# Designing a minibinder against SoxS

The target is the superoxide response transcriptional regulator SoxS, from Enterobacteriaceae.

Target sequence: MSHREIIQTLIEWIDEHIEQPLNIDIVAKKSGYSKWYLQRMFRTVMHQTLGDYIRQRRLLLAAEALRTTQRPIFDIAMDLGYVSQQTFSRVFRREFDRTPTAYRHQISA

Starting binder: MPSKETEEFAKKISEEMKKKLSPEAYEDFLEQLKIMRKELAKTASPEEMKKKMVELGEIQLDNQRHEEEMKEN

A model of the two together, with the target as the first chain:
């Protein structure tokens, strides 16, 4: 199995488990590779770190929840595993160039 | 056998990482460094080994940043 095929399979697993507790240690255990080797393969195939990928996927889920539900931003942040809403808002703004509140209100039906 | 160059580089990067990583993350860095050097010992040139050590440091700093944002699993 090529590195590309290994990483593709792993990405599918990550996407299926993205709403559960998930970090580099958990993914490395799932893959059967050391953390350093997994990260090396992942960076080669995906051109980003595994941590950056997981963050990106979680923020896309957050954006979807902001657009499609009325769930409190606090609940969205906590369900995605962020230590606080303040941390979530800072990370979200860095990725989407606006706060979660602003992002939610820019969308009209 | 590890070369003198790579041993000296490993000491330098470990000293640098000790300053930048939390104690817990530093211990993990040292463990991953040992694993990496063992797995690459027979196939990597000294230059390639040094490059991988730098990459490992970058990965560990990135992982620490992500861990600080999330609740403990």
């Amino acid at each position: 199995m090529s590195h590309r095929e290994i990483i593709q399979t792993l990405i599918e697993w990550i996407d299926e488990h993205i709403e559960q507790p998930l970090n580099i240690d958990i993914v490395a255990k799932k893959s059967g590779y050391s953390k350093w080797y997994l990260q090396r393969m992942f960076r080669t195939v995906m051109h980003q770190t595994l941590g950056d990928y997981i963050r990106q996927r979680r923020l896309l889920l957050a954006a979807e929840a902001l657009r499609t539900t009325q769930r409190p931003i606090f609940d969205i942040a906590m369900d995605l595993g962020y230590v606080s809403q303040q941390t979530f808002s800072r990370v979200f703004r860095r990725e989407f160039d606006r706060t979660p509140t602003a992002y939610r209100h820019q969308i009209s039906a | 056998m590890p070369s003198k160059e790579t041993e000296e580089f490993a000491k330098k990067i470990s000293e640098e990482m000790k300053k930048k990583l939390s104690p817990e993350a530093y211990e993990d860095f040292l463990e991953q460094l040992k694993i990496m050097r063992k797995e690459l010992a027979k196939t990597a040139s000294p230059e390639e080994m040094k490059k991988k050590m730098v990459e490992l440091g970058e990965i560990q700093l990135d992982n620490q940043r992500h861990e600080e944002e999330m609740k403990e699993n």

Every structure here, and every gain, loss or tie in binding, is a computational estimate rather than a measurement.

## Helix 3 and its neighbors

How does the Glu58Trp, Asn73Leu variant bind compared with the starting design, our first template?

It is predicted to bind far more weakly. Glu58 in helix 3 forms a salt bridge with target Arg43, and Asn73 in the tail rests against target Pro21. Tryptophan cannot replace that charge pair, which may matter, but the variant has no reliable pose to inspect.

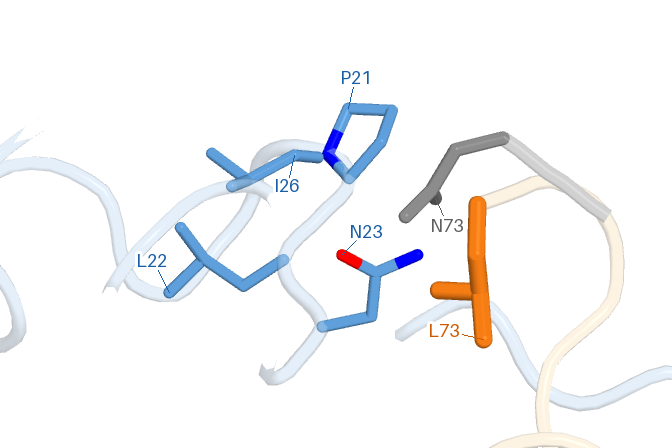
Asn73Leu beside target Pro21, Leu22, Asn23 and Ile26, with the old side chain gray, the new one orange and target residues blue. Only one of the repeated predictions is pictured each time, with dashes for its possible hydrogen bonds; only those that persist from model to model count as bonds in the text.

How do Gln32Asp, Glu55Asp, Ile59Arg and Arg65Glu fare together?

They fare far worse in the prediction, and the binder's placement becomes uncertain. In the template, Gln32 touches target Lys35 and hydrogen-bonds to the backbone of target Trp36, while Ile59 lies against target Gln39 and Arg43. An arginine so near Arg43 could be repelled.

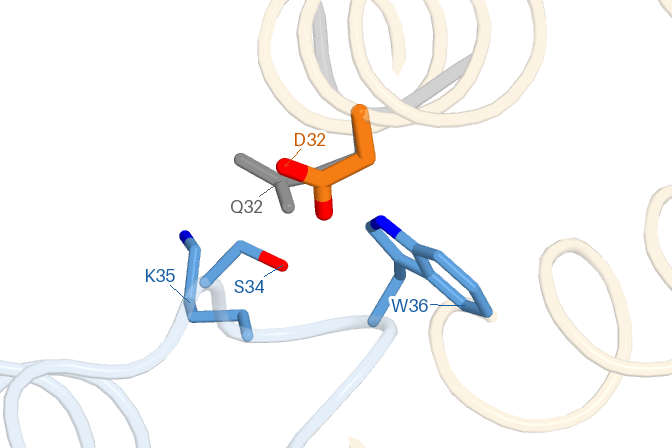
Gln32Asp, overlaid on the template's pose, near target Ser34, Lys35 and Trp36.

Which way does binding move with Thr43Ile and Lys52Leu?

Upward: predicted binding improves, and this variant becomes the template. Lys52 holds a positive charge near target Arg40; leucine keeps the packing without the repulsion. That is the likelier cause, since loop position 43 makes no lasting contact before or after.

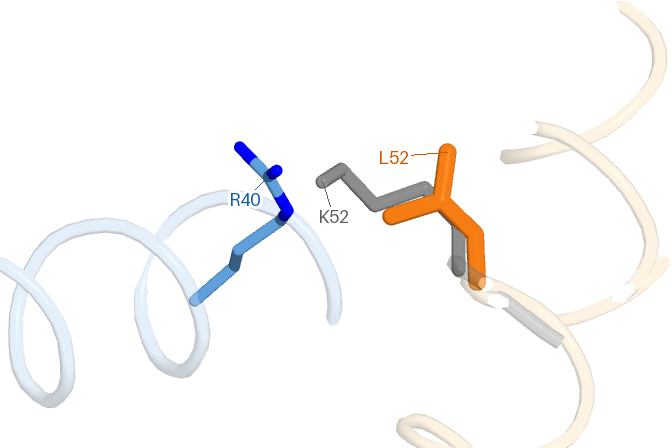
Lys52Leu beside target Arg40.

## The end of helix 3 and the tail

How tightly does the Glu69Trp, Lys71Gly variant bind?

It is modelled as binding far more weakly than the template. Glu69 pairs with target Arg94 and bonds backbone to backbone with target Val83, while Lys71 engages target Gly81 and Tyr82. Neither replacement holds a steady contact, suggesting that this end loses its anchor.

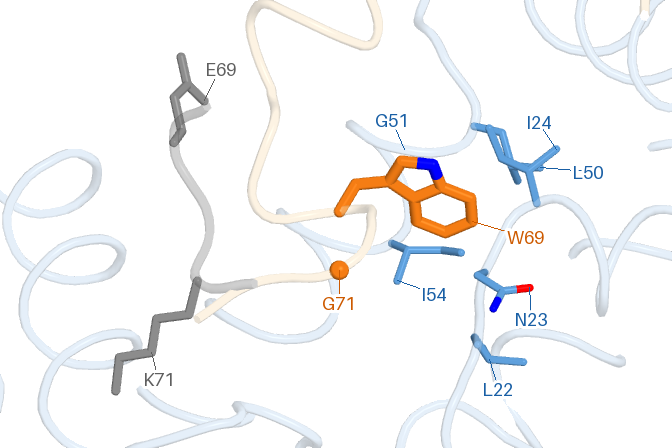
Glu69Trp and Lys71Gly near target Leu22, Ile24, Leu50 and Ile54, with the old binder overlaid on the new pose.

How does a step combining Glu39Trp, His66Gln, Glu69Thr and Lys71Leu fare?

Its computed binding is far worse, with no dependable pose. The swaps replace Glu39, which hydrogen-bonds to target Trp36, and His66, which does so to target Asp52. They also remove the charge facing target Arg94, so blame cannot be assigned to one.

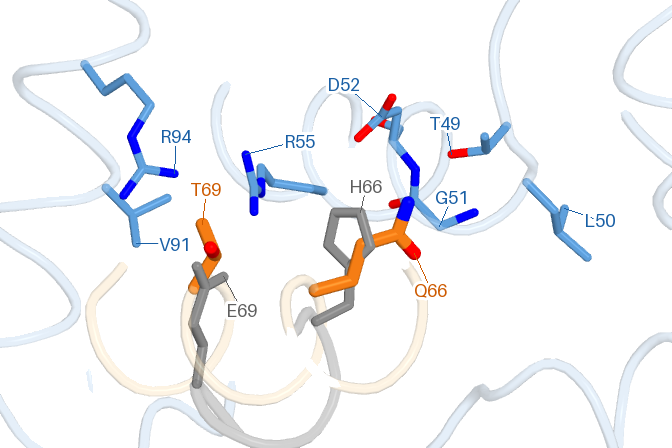
Glu69Thr and His66Gln, overlaid on the template's pose, near target Asp52, Arg55 and Arg94.

In which direction do Lys18Arg, Met36Leu and His66Phe move binding?

Steeply downward, by prediction. Phe66 lies against target Gly51 and Ile54, but its ring cannot reproduce histidine's hydrogen bonds to target Asp52. Leu36 still meets target Trp36, though binder Gln32 and Ile35 lose contacts there. Position 18 stays off the interface.

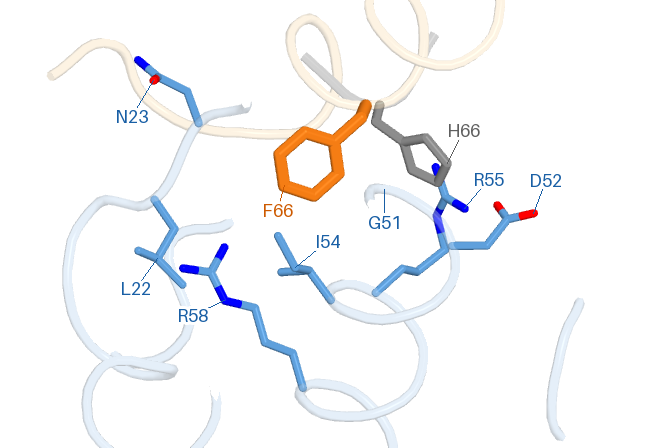
His66Phe among target Gly51, Asp52, Ile54 and Arg55.

How does the Gly57Ala, His66Asn, Asn73Asp variant bind?

It is predicted to bind more tightly and becomes the template. Asn66 retains a hydrogen bond to target Asp52, and Asp73 gains bonds to target Ser84 and Thr87. The backbone bond with target Val83 passes from binder Glu69 to Met70. Ala57 has no steady partner but may stabilize helix 3.

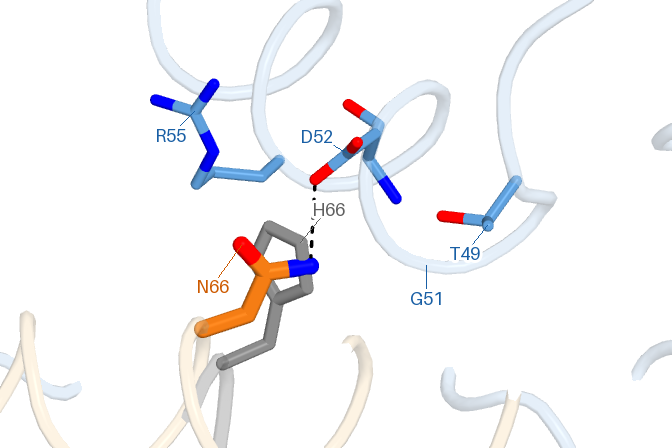
His66Asn near target Thr49, Gly51, Asp52 and Arg55.

How do Glu69Gln and Glu72Asn fare?

They fare far worse in the model. Neutral Gln69 loses the salt bridge to target Arg94 and only grazes the surface. Asn72 keeps a backbone bond to target Arg90 but loses that to Thr87. This arginine-rich patch seems to prefer acids to amides.

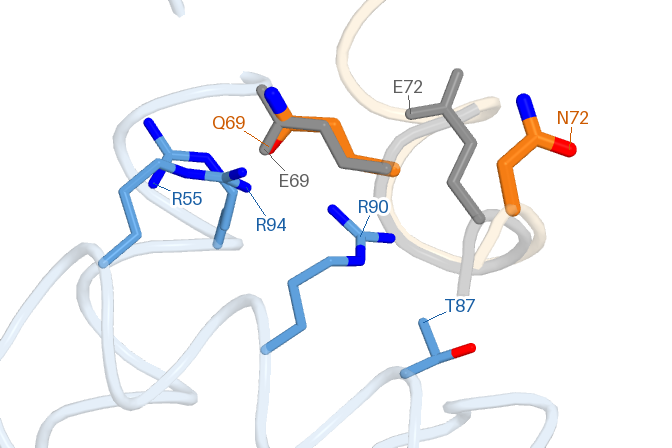
Glu69Gln and Glu72Asn near target Arg55, Thr87, Arg90 and Arg94.

Which way does binding go with Glu55Asp, Asp62Glu, Glu72Tyr and Asp73Gly?

Downward: predicted binding deteriorates. Asp55 pairs with target Arg43 as well as Arg40, and Glu62 keeps the bond to target Thr49, still near the like charge of target Asp52. The cost may lie in the tail, where Tyr72 and Gly73 let go of target Ser84, Thr87 and Arg90.

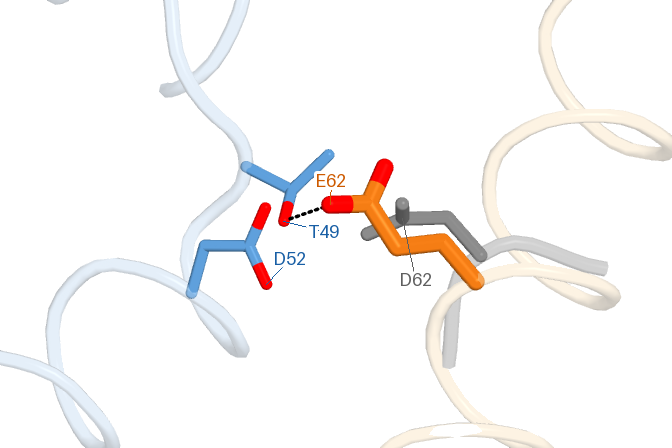
Asp62Glu beside target Thr49 and Asp52.

## Helix 2 and target Trp36

How does the variant with Pro2Leu, Met36Phe, Glu39Gln and Asp73Asn bind?

It is expected to bind far more weakly, and cannot be placed reliably. The template's Met36 lies against target Trp36, and its Glu39 hydrogen-bonds to target Ser34 and Trp36. A rigid ring may fit less well than flexible methionine, though this step does not isolate that swap.

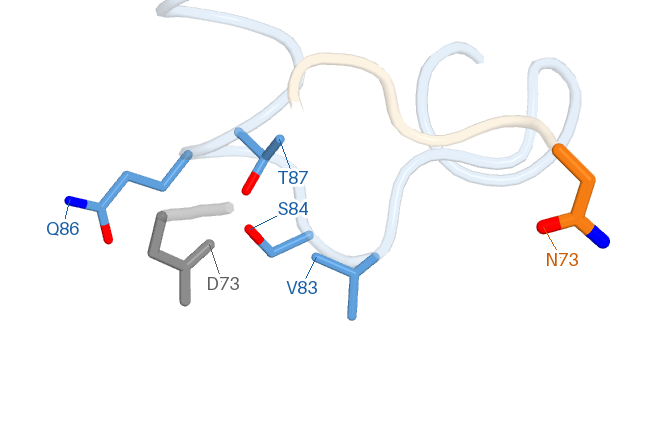
Asp73Asn, overlaid on the template's pose, near target Ser84 and Thr87.

How do Gln32Met and Leu52His fare?

They fare far worse by prediction. Met32 touches target Lys35 and Trp36 but lacks glutamine's bond to the Trp36 backbone, and His52 only brushes target Arg40. Binder Ile35 and Glu39 also lose contacts with Trp36, and binder Glu55 its bridge to Arg40, suggesting a wider loosening.

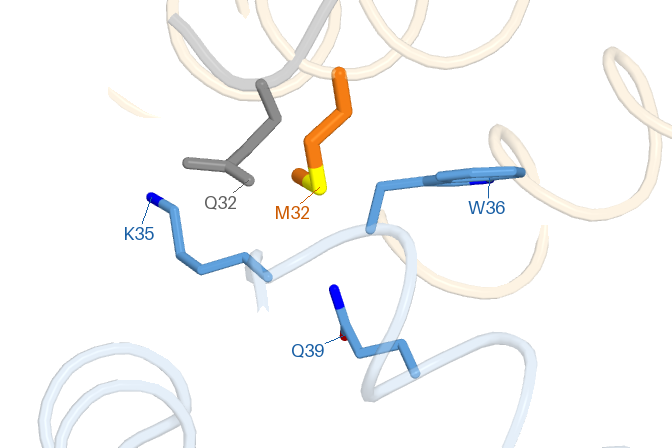
Gln32Met beside target Lys35, Trp36 and Gln39.

Where do Asp28Glu, Met36Gly, Glu39Gln and Asn66Gln take binding?

Sharply downward in the model, with no trustworthy pose. Glycine removes the side chain facing target Trp36 and may weaken helix 2. Lengthening Asp28 and Asn66 could also misalign their respective links to target Lys35 and Asp52.

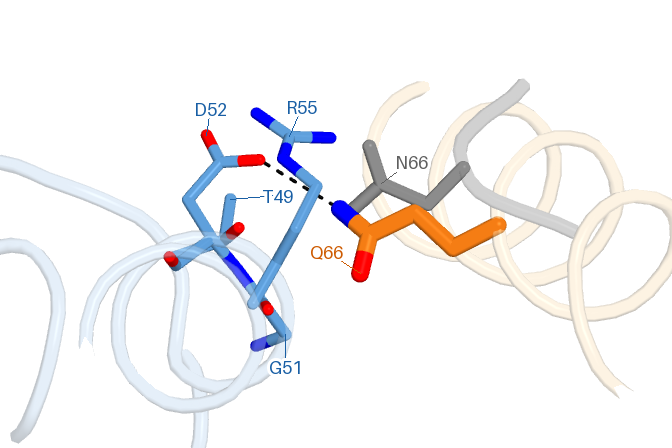
Asn66Gln near target Thr49, Gly51, Asp52 and Arg55.

How does the Pro2Leu, Ala25Met, Lys38Glu, Pro46Val variant bind?

It is predicted to bind more tightly and becomes the template. None of these positions contacts the target steadily, so the effect is presumably indirect. Binder Gln32 gains a hydrogen bond to target Gln39 and binder Leu56 reaches target Trp36, although binder Lys51 now sits near the like charge of target Arg40.

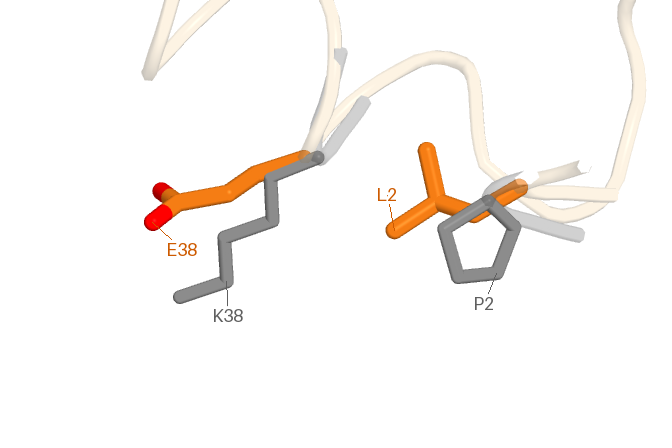
Pro2Leu and Lys38Glu, with no target residue close enough to draw.

How do Met36Ser, Glu39Tyr and Glu48Asp fare?

They fare far worse in the prediction, leaving the pose unresolved. Small, polar serine probably cannot cover target Trp36 as methionine does, and tyrosine may disrupt Glu39's bonds to target Ser34 and Trp36. Glu48 only skims target Arg40 to begin with.

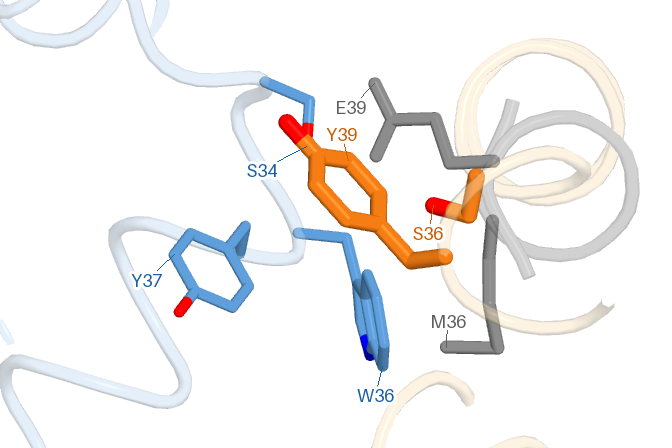
Glu39Tyr and Met36Ser near target Ser34, Trp36 and Tyr37.

Which way do Met36Gln and Asp73Asn move binding?

Downward: computed binding falls a long way. The binder shifts, Gln36 bonds to target Arg40 instead of covering Trp36, and binder Gln32 loses its hold on target Lys35 and Trp36. Asn73 also disengages. This again suggests that methionine suits position 36.

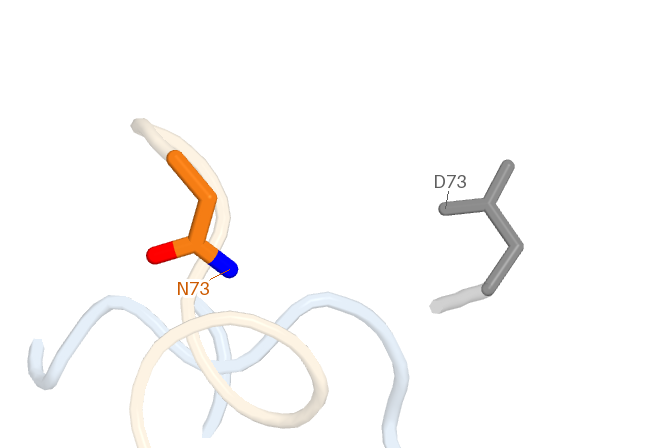
Asp73Asn, with the old binder overlaid on the new pose and no target residue close enough to draw.

## Around the target's arginines

How does the Leu52Trp, Glu58Ile, Met70Tyr variant bind?

It is modelled as binding far more weakly. Trp52 reaches target Trp36 as well as Arg40, but Ile58 forfeits the salt bridge to target Arg43. Tyr70 keeps target Tyr82 while losing Gly81 and the Val83 backbone bond. Added bulk apparently does not repay these losses.

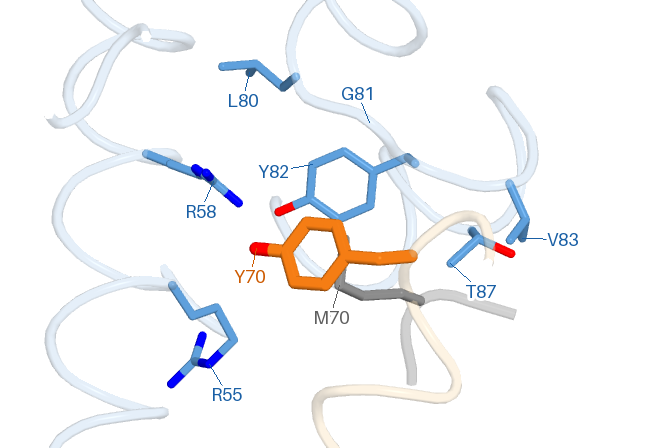
Met70Tyr near target Gly81, Tyr82 and Val83.

How do Asp28Gln, Leu40Val and Glu55Asp fare?

They are predicted to fare far worse. Gln28 gives up the salt bridge to target Lys35, whereas Val40 still touches target Trp36 and Asp55 pairs with target Arg40 and Arg43. The lost bridge is a plausible cause, though either shortened side chain could contribute.

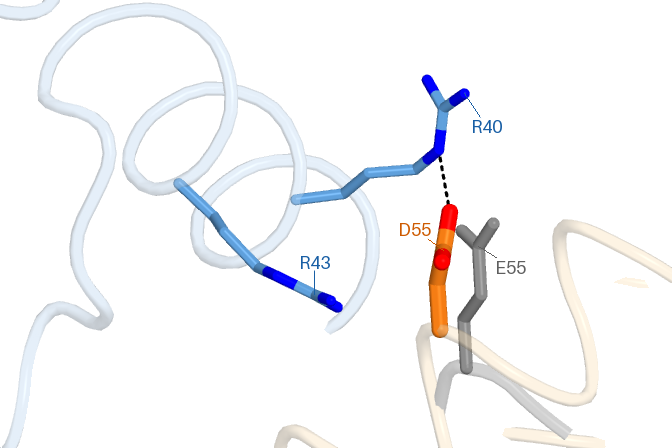
Glu55Asp beside target Arg40 and Arg43.

In which direction does binding move with Leu2Pro, Lys42Glu and Asp73Asn?

In neither: predicted binding is about the same, and the template stays. Positions 2 and 42 lie off the interface. Asn73 loses the hydrogen bonds to target Ser84 and Thr87, while binder Glu72 gains a salt bridge to target Arg90, perhaps compensating. Asp73Asn alone therefore seems unlikely to explain the earlier losses that include it.

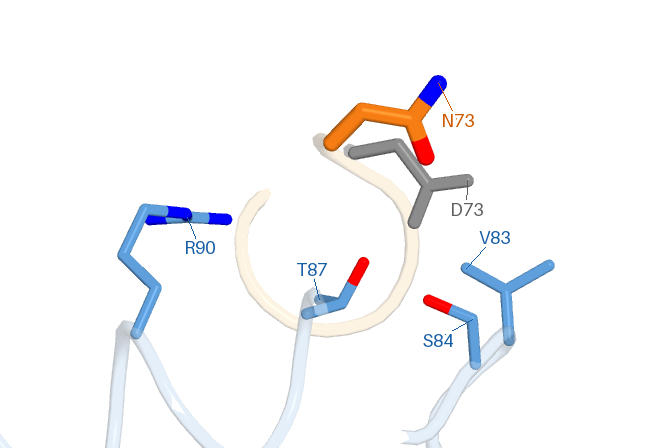
Asp73Asn near target Ser84, Thr87 and Arg90.

How does the Glu48Trp, Glu69Gln variant bind?

It is predicted to bind more weakly. Position 48 hardly meets target Arg40 either way. Gln69 trades salt bridges with target Arg55 and Arg94 for a hydrogen bond to Arg55, again pointing to the value of negative charge here.

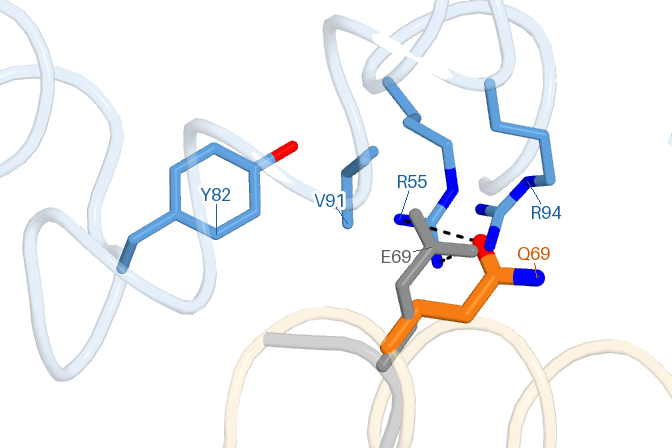
Glu69Gln among target Arg55, Tyr82, Val91 and Arg94.

## The whole interface

The best design carries Pro2Leu, Ala25Met, Lys38Glu, Thr43Ile, Pro46Val, Lys52Leu, Gly57Ala, His66Asn and Asn73Asp. It is predicted to bind far better than the start, with a confidently modelled interface.

Final binder: MLSKETEEFAKKISEEMKKKLSPEMYEDFLEQLKIMREELAKIASVEEMKKLMVELAEIQLDNQRNEEEMKED

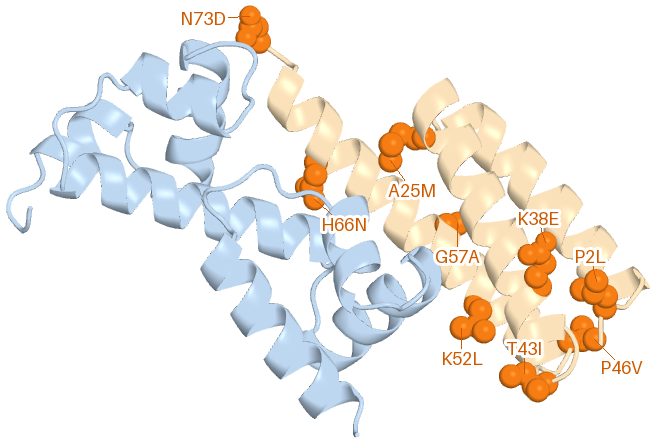
The final complex, with the target pale blue, the binder pale orange and side chains that differ from the start as orange spheres.

What does SoxS want from a binder? Every step combines swaps, so preferences at single positions remain inferences.

On helix 2, the predictions favor nonpolar cover for target Trp36, from Met36 together with Ile35 and Leu40, joined by Leu56 of helix 3. Around that cluster they favor hydrogen bonding from binder Gln32 and Glu39, and Asp28 opposite target Lys35.

On helix 3, they favor acids facing the target's arginines: Glu55 for Arg40, Glu58 for Arg43, and especially Glu69 for Arg55 and Arg94. Leucine suits binder position 52, Ile59 and Met70 supply packing, and small, polar asparagine is accepted at 66. The tail does best when it engages the target around Thr87 and Arg90, though its Asp73 appears replaceable.

The predictions argue against replacing binder Met36, even with another hydrophobic residue, neutralizing Glu69, or trading salt bridges and hydrogen bonds for bulk.